Biochemist: What surface does this nanobody cover on its target, the Helicobacter chemotaxis phosphatase CheX-like domain-containing protein?

The target sequence is: MLDKIIKNAFKQAIEDTLGKTPQVLDEKILEGFLSGIDIVYNDGDKNTITFISTREFLEKFGNGLLGEEDFDELALKDLSQELANLTIGLAKVLAVTEGVRFNISTPKVYGFGEFKDSSSKSLNFALEGARCSLFIHI

The starting nanobody is: EVQLVESGGGVVQPGRSLRLSCAASGFHIVLFGMHWVRQAPGKGLEWIGNINHLGGTSYNPSLKSLVTISRDDSTNTLYLQMNSLRAEDTAIYYCARSPALRSEIDYWGKGTLVTVSS

The predicted pose of the binder on its target:
């Protein structure tokens, strides 16, 4: 259920902010700009969502949000954080209609690197060929 | 079809408080910056403040002690609480939207008239 909510939130956030609908894929990526954000339930349980975005994805995202080109690494890290904020911020709103309520942490930004896949469930997207993967884990 | 519909305006006595509402549709306010702006008769636009997509607020320094901006994400509604109203607060009050990472307004509401009269 959470994976469906997050998938819909990502698609809707990109559509609302950029006017574009990302393609849903099965293929994951494991290298890119990493950000993590926690979903914390009332009972203290949590899920961590790790965002992995290619440089190209964040450049398209930033161009759509800011009208700018040629982002440096610091700006790409900031965009990675904002992608997590917008996606999971909307997921919180959509979750209420499914009877699910949670709080959201401030995203942690890890920079460019490799995500070690521990069999976490993944949601995978392309926006005009640029890639983003989300990993949902306990 | 983005729409912003303000309500709660009317005639109010000096010293009283008033809460304005802005019902948003066609988008989710949690993804955007939301603003209140007013225009007194015969004057230019005066920015009141905003609430960003993370829930942080910023205010016009001259109004900061008199106003509070809040939102209810579940009802997609923006609020402006105004206290200790004075005749100079008579204005049309507009709800407005900006992209999350920019402050330039891309959509305006129709406005609601507030008249502060003794």
């Amino acid at each position: 259920m959470l994976d469906k909510i997050i998938k819909n939130a990502f698609k809707q956030a990109i559509e609302d902010t950029l006017g574009k609908t990302p393609q849903v894929l099965d293929e994951k990526i494991l290298e890119g700009f990493l950000s993590g954000i926690d979903i914390v339930y009332n009972d203290g349980d949590k899920n961590t969502i790790t965002f992995i975005s290619t440089r190209e994805f964040l450049e398209k995202f930033g161009n759509g949000l800011l009208g700018e080109e040629d982002f440096d690494e610091l700006a790409l890290k900031d965009l990675s954080q904002e992608l997590a904020n917008l996606t999971i911020g909307l997921a919180k709103v959509l979750a209420v209609t499914e009877g699910v309520r949670f709080n959201i942490s401030t995203p942690k930004v890890y920079g460019f690197g490799e995500f070690k896949d521990s069999s976490s469930k993944s949601l995978n997207f392309a926006l005009e060929g640029a890639r983003c993967s989300l990993f949902i884990h306990i | 079809e983005v729409q912003l519909v303000e309500s709660g305006g009317g005639v109010v006595q000096p010293g009283r408080s008033l809460r304005l509402s802005c019902a948003a549709s066609g988008f989710h306010i949690v993804l955007f910056g939301m603003h209140w702006v007013r225009q007194a008769p015969g004057k230019g636009l005066e920015w009141i403040g905003n609430i960003n997509h993370l829930g942080g607020t910023s205010y016009n320094p001259s109004l900061k002690s008199l106003v509070t901006i809040s939102r209810d994400d579940s009802t997609n509604t923006l609020y402006l609480q105004m206290n200790s109203l004075r005749a100079e607060d008579t204005a049309i009050y507009y709800c407005a939207r900006s992209p999350a990472l920019r402050s330039e307004i891309d959509y305006w509401g129709k406005g609601t008239l507030v008249t502060v009269s003794s």

Structural biologist: It covers a helical surface where the target's hydrophobic L65, L66, L86, L90 and V93 lie alongside the acidic D16 and E82. All three CDR loops take part, as does framework residue D73. Numbering is sequential along each chain and follows no antibody scheme. Every structure and effect on binding here comes from calculation, not experiment.

Biochemist: What does A100P do in CDR3?

Structural biologist: It is predicted to be highly advantageous and becomes the incumbent, the design on which further mutations are made. Alanine only grazes the target's L86, whereas proline packs against T17, L65 and L86. Its ring probably fills spare space and may also stiffen the loop.

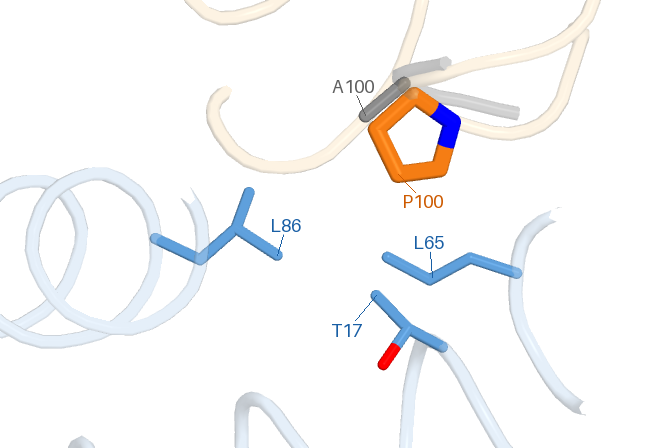
A100P beside target T17, L65 and L86, with the old side chain gray, the new one orange and target residues blue. In every panel, a dashed line is a polar contact in that particular model; some don't hold up in repeat predictions, and the text doesn't count them.

Biochemist: And R102S, further along that loop?

Structural biologist: This mutant is predicted to bind better, so serine is kept. Arginine lies against the target's L66, which serine hardly reaches. Losing that contact doesn't explain the gain, though a long, charged side chain may be awkward beside a leucine.

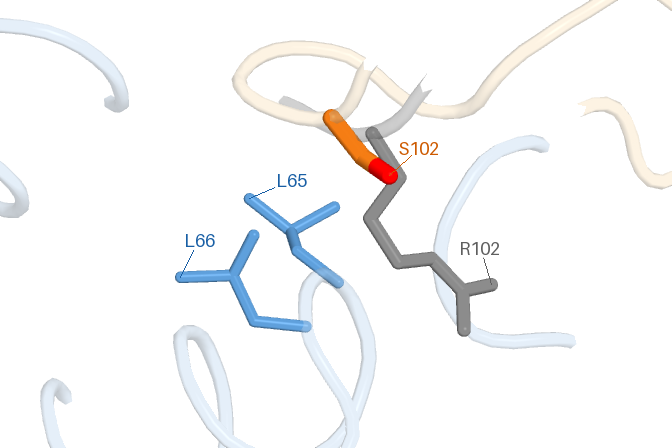
R102S with target L65 and L66.

Biochemist: How does F32H fare in CDR1?

Structural biologist: It is predicted to bind much worse. Phenylalanine rests on the target's D16 and T17, while histidine merely brushes D16. The binder's H28 also loses its hydrogen bond to D16, and P100 its packing on T17. The larger, less polar ring seems to support neighboring contacts, and it stays.

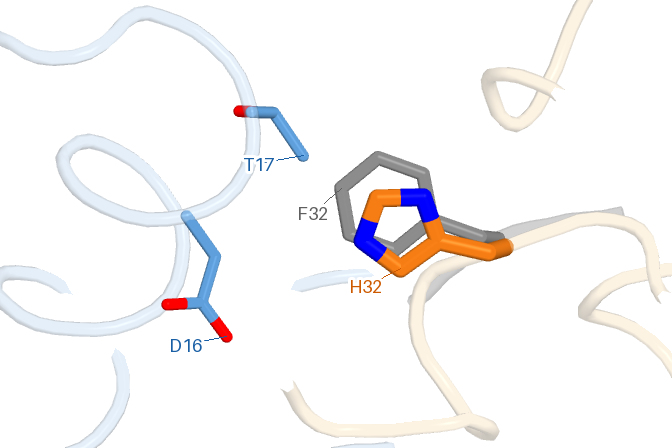
F32H near target D16 and T17.

Biochemist: What about P100A, now that S102 is in place?

Structural biologist: The reversal is predicted to be damaging, so proline remains. Alanine keeps contact with the target's L86 but gives up T17 and L65, and a hydrogen bond from binder H28 to target Q12 disappears. That again suggests the ring fills useful space.

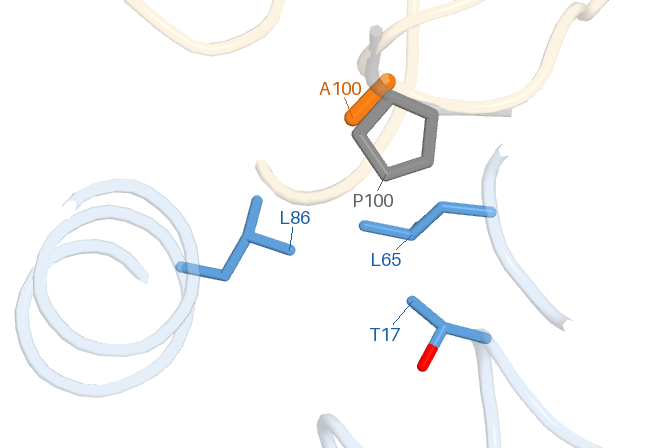
P100A with target T17, L65 and L86.

Biochemist: What happens with H53L in CDR2?

Structural biologist: Predicted binding is far worse. Histidine hydrogen-bonds to the target's E82 and leans on L86; leucine meets N85 instead. Binder L54 loses its own contact with N85, and H28 its bond to target Q12. Leucine offers a carboxylate no polar partner, which probably contributes.

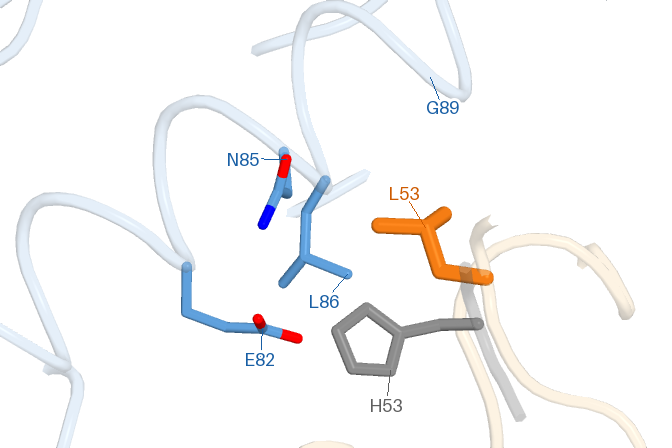
H53L among target E82, N85, L86 and G89.

Biochemist: Back in CDR1, what about H28Y?

Structural biologist: That mutation is predicted to be advantageous, and it joins P100 and S102 in the incumbent. Histidine's side chain hydrogen-bonds to the target's Q12 and D16. Tyrosine gives those bonds up, retains the backbone bond to D16 and the contact with L90, and packs against Q12 and L94. Broader hydrophobic coverage appears to outweigh the lost bonds.

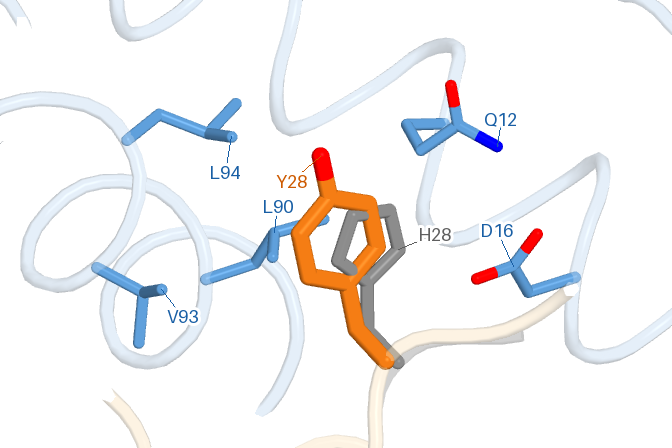
H28Y with target Q12, D16, L90, V93 and L94.

Biochemist: And L31H in the same loop?

Structural biologist: It is predicted to be severely damaging. Like leucine, histidine sits against the target's A13, D16, L86 and L90, and it adds hydrogen bonds to D16 and the L86 backbone. Elsewhere, binder H53 gains packing on E82, but V30 parts from target V93 and F32 from target T17. Burying a polar ring here probably costs more than the new bonds repay.

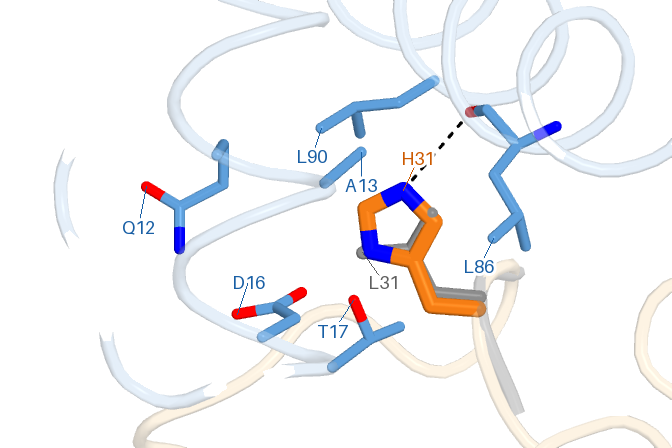
L31H among target Q12, A13, D16, T17, L86 and L90.

Biochemist: How does L101F in CDR3 compare with the incumbent?

Structural biologist: The mutant is predicted to bind worse, so leucine stays. In the incumbent, L101 packs only against the target's E82; phenylalanine also reaches L65 and L66. Those added contacts look reasonable and leave the decline unexplained.

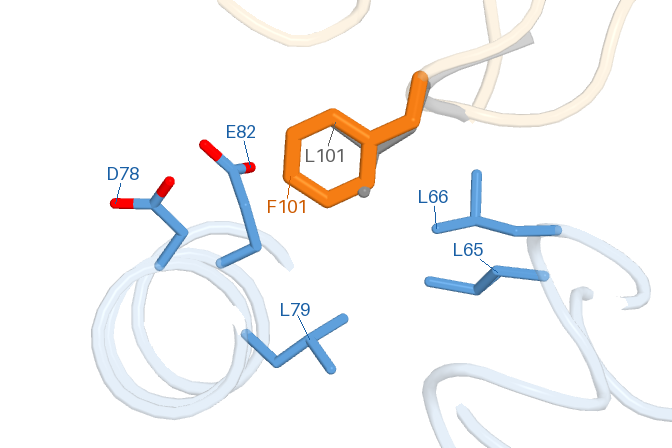
L101F with target L65, L66, D78, L79 and E82.

Biochemist: What does L31V do?

Structural biologist: Much worse binding is predicted. Valine holds on to the target's L90 but loses leucine's contacts with A13, D16 and L86. Taken with the histidine mutant, this suggests that the position needs both hydrophobic character and leucine's reach.

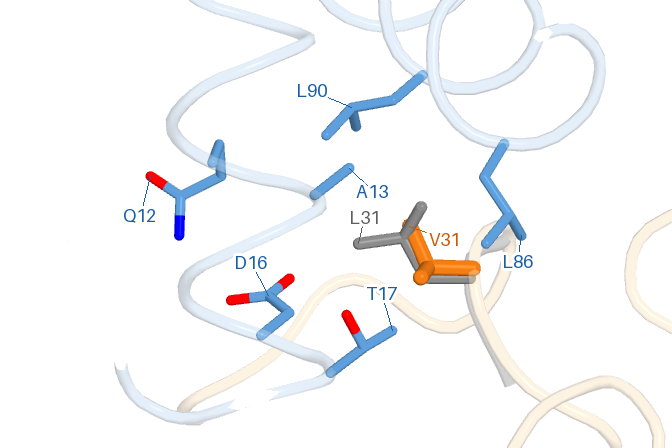
L31V among target Q12, A13, D16, T17, L86 and L90.

Biochemist: And Y28M?

Structural biologist: It is predicted to be damaging. Methionine preserves the backbone bond to the target's D16 and the packing on L90, but lacks tyrosine's contacts with Q12 and L94. A slim, flexible chain apparently covers this patch less well than a broad ring.

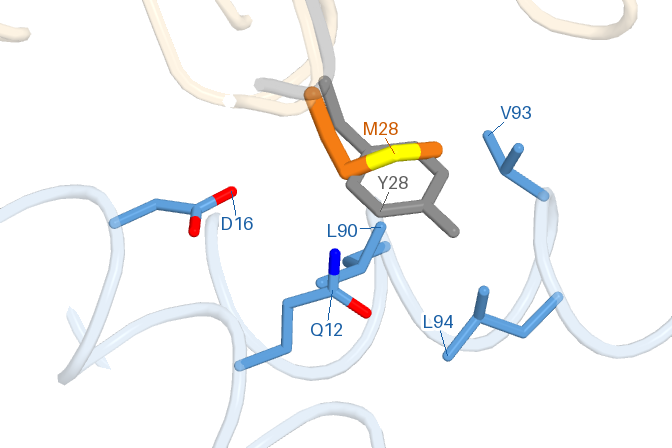
Y28M beside target Q12, D16, L90, V93 and L94.

Biochemist: F32Y adds a hydroxyl. What follows?

Structural biologist: The mutant is predicted to bind far worse. Phenylalanine's packing on the target's D16 and T17 gives way to hydrogen bonds with the side chain and backbone of D16. Binder L31 gains contact with T17 while P100 loses it. Histidine at 32 also separates P100 from T17, so a more polar ring may unsettle the packing here.

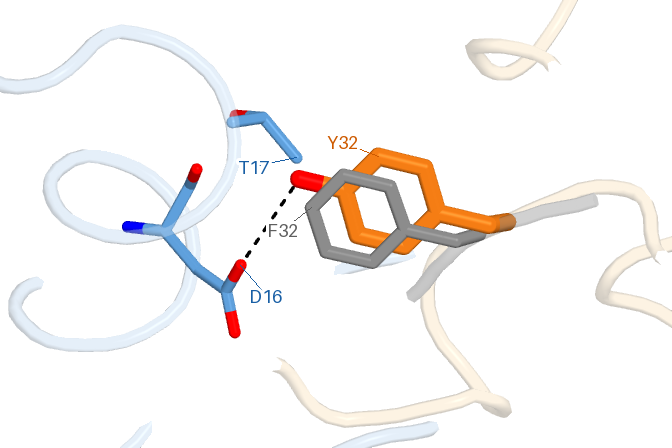
F32Y with target D16 and T17.

Biochemist: What about Y28I?

Structural biologist: It is predicted to be very damaging. Tyrosine lies across the target's Q12, L90 and L94, but the isoleucine mutant cannot be placed reliably, so there are no new contacts to compare. Branching next to the backbone might disturb CDR1, though that is conjecture.

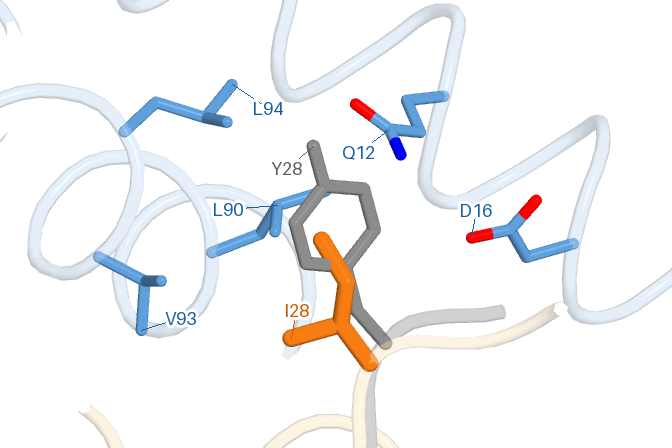
Y28I with target Q12, D16, L90, V93 and L94.

Biochemist: How does H53V turn out?

Structural biologist: This mutant is predicted to bind much worse. Valine keeps histidine's contact with the target's L86 but cannot hydrogen-bond to E82, and new packing between binder P100 and E82 doesn't compensate. Both replacements at 53 remove that bond, making its loss a likely cause.

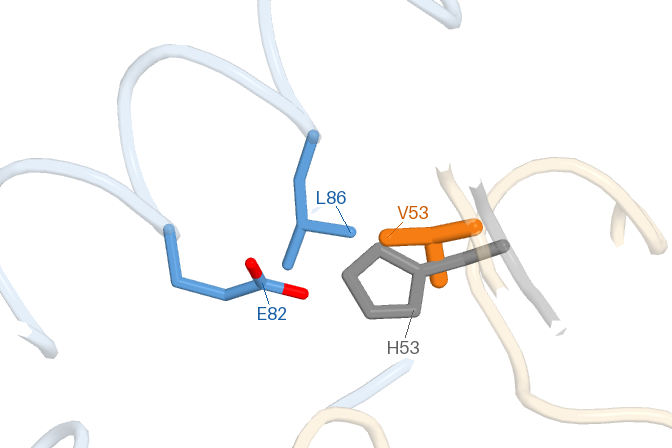
H53V near target E82 and L86.

Biochemist: And F27Y in CDR1?

Structural biologist: It is predicted to be tolerated, with essentially no change, so the incumbent stands. Phenylalanine scarcely meets the target's D16, while tyrosine settles against it. That seemingly peripheral contact brings no clear benefit.

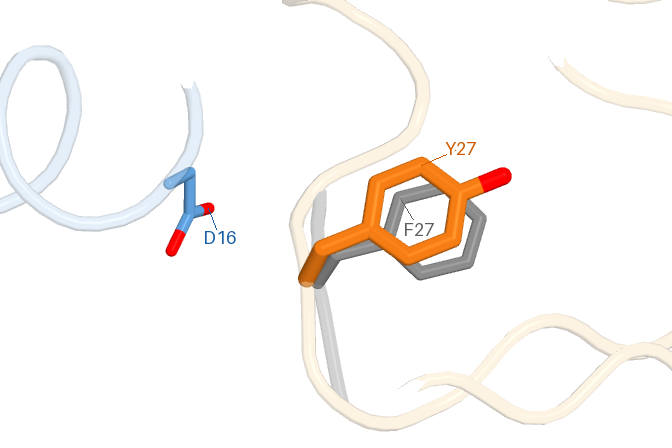
F27Y beside target D16.

Biochemist: What does V30F do in that loop?

Structural biologist: The prediction is far worse binding. Valine nestles against the target's L90 and V93, whereas phenylalanine yields no dependable model of the complex. The ring may be too bulky, but there are no trustworthy contacts to confirm it.

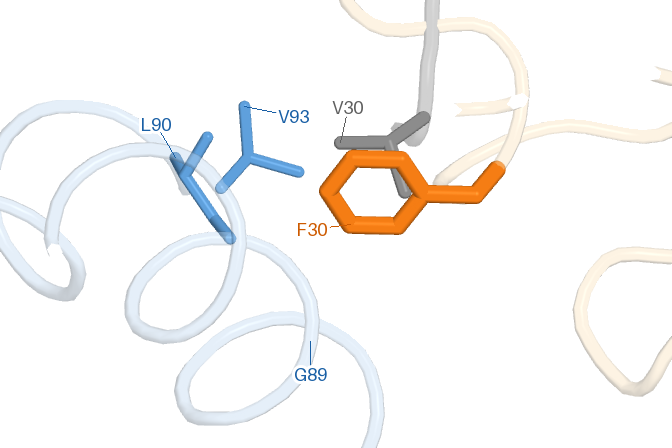
V30F with target G89, L90 and V93.

Biochemist: And V30L?

Structural biologist: It is predicted to be strongly damaging, so valine stays. Leucine keeps the contacts with the target's L90 and V93 and adds G89, but the binder's framework residue D73 loses its hold on V93. With both larger side chains faring badly, the space against this helix is probably tight.

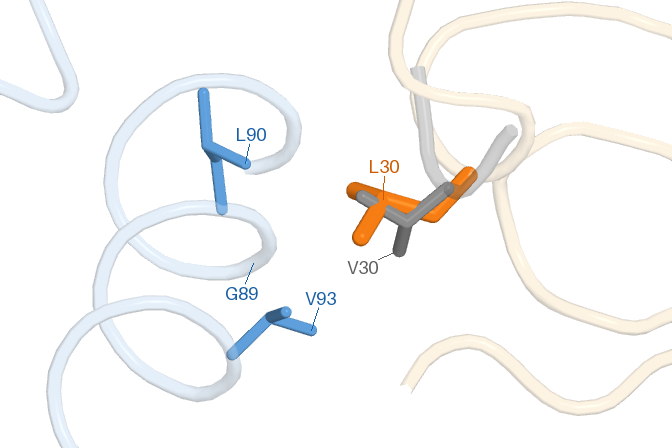
V30L beside target G89, L90 and V93.

Biochemist: Which design comes out best overall?

Structural biologist: The one carrying H28Y, A100P and R102S. It is predicted to bind far better than the starting nanobody, and its interface is modelled with confidence.

Its sequence is: EVQLVESGGGVVQPGRSLRLSCAASGFYIVLFGMHWVRQAPGKGLEWIGNINHLGGTSYNPSLKSLVTISRDDSTNTLYLQMNSLRAEDTAIYYCARSPPLSSEIDYWGKGTLVTVSS

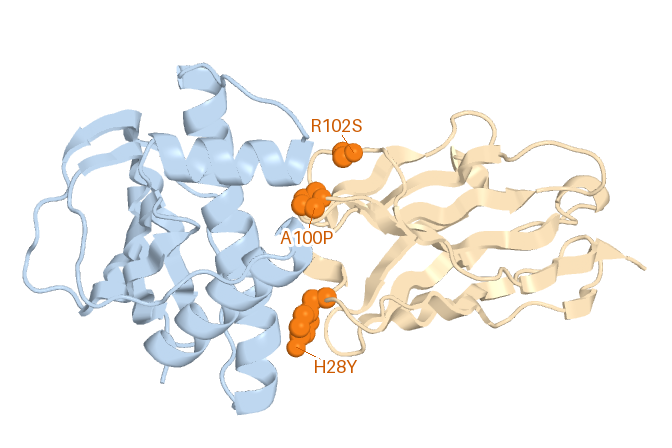
The whole final complex, with the target pale blue, the binder pale orange and the side chains that differ from the start as orange spheres.

Biochemist: So what does this target want from a binder?

Structural biologist: The predictions favor closely fitted, largely hydrophobic packing from CDR1: a broad ring, Y28, over the target's Q12, L90 and L94; a compact V30 against L90 and V93; L31 reaching A13, D16, L86 and L90; and a nonpolar ring, F32, on D16 and T17. In CDR2 they favor H53 as a hydrogen-bond partner for the target's E82. In CDR3 they prefer P100 against the target's T17, L65 and L86, leucine over phenylalanine at 101, and serine over arginine at 102.

They argue against polar replacements at binder positions 31 and 32, shortening 31, enlarging 30, and aliphatic side chains at 28 or 53. Extra contacts or hydrogen bonds alone are a poor guide, since several mutants gain them and are still predicted to bind worse.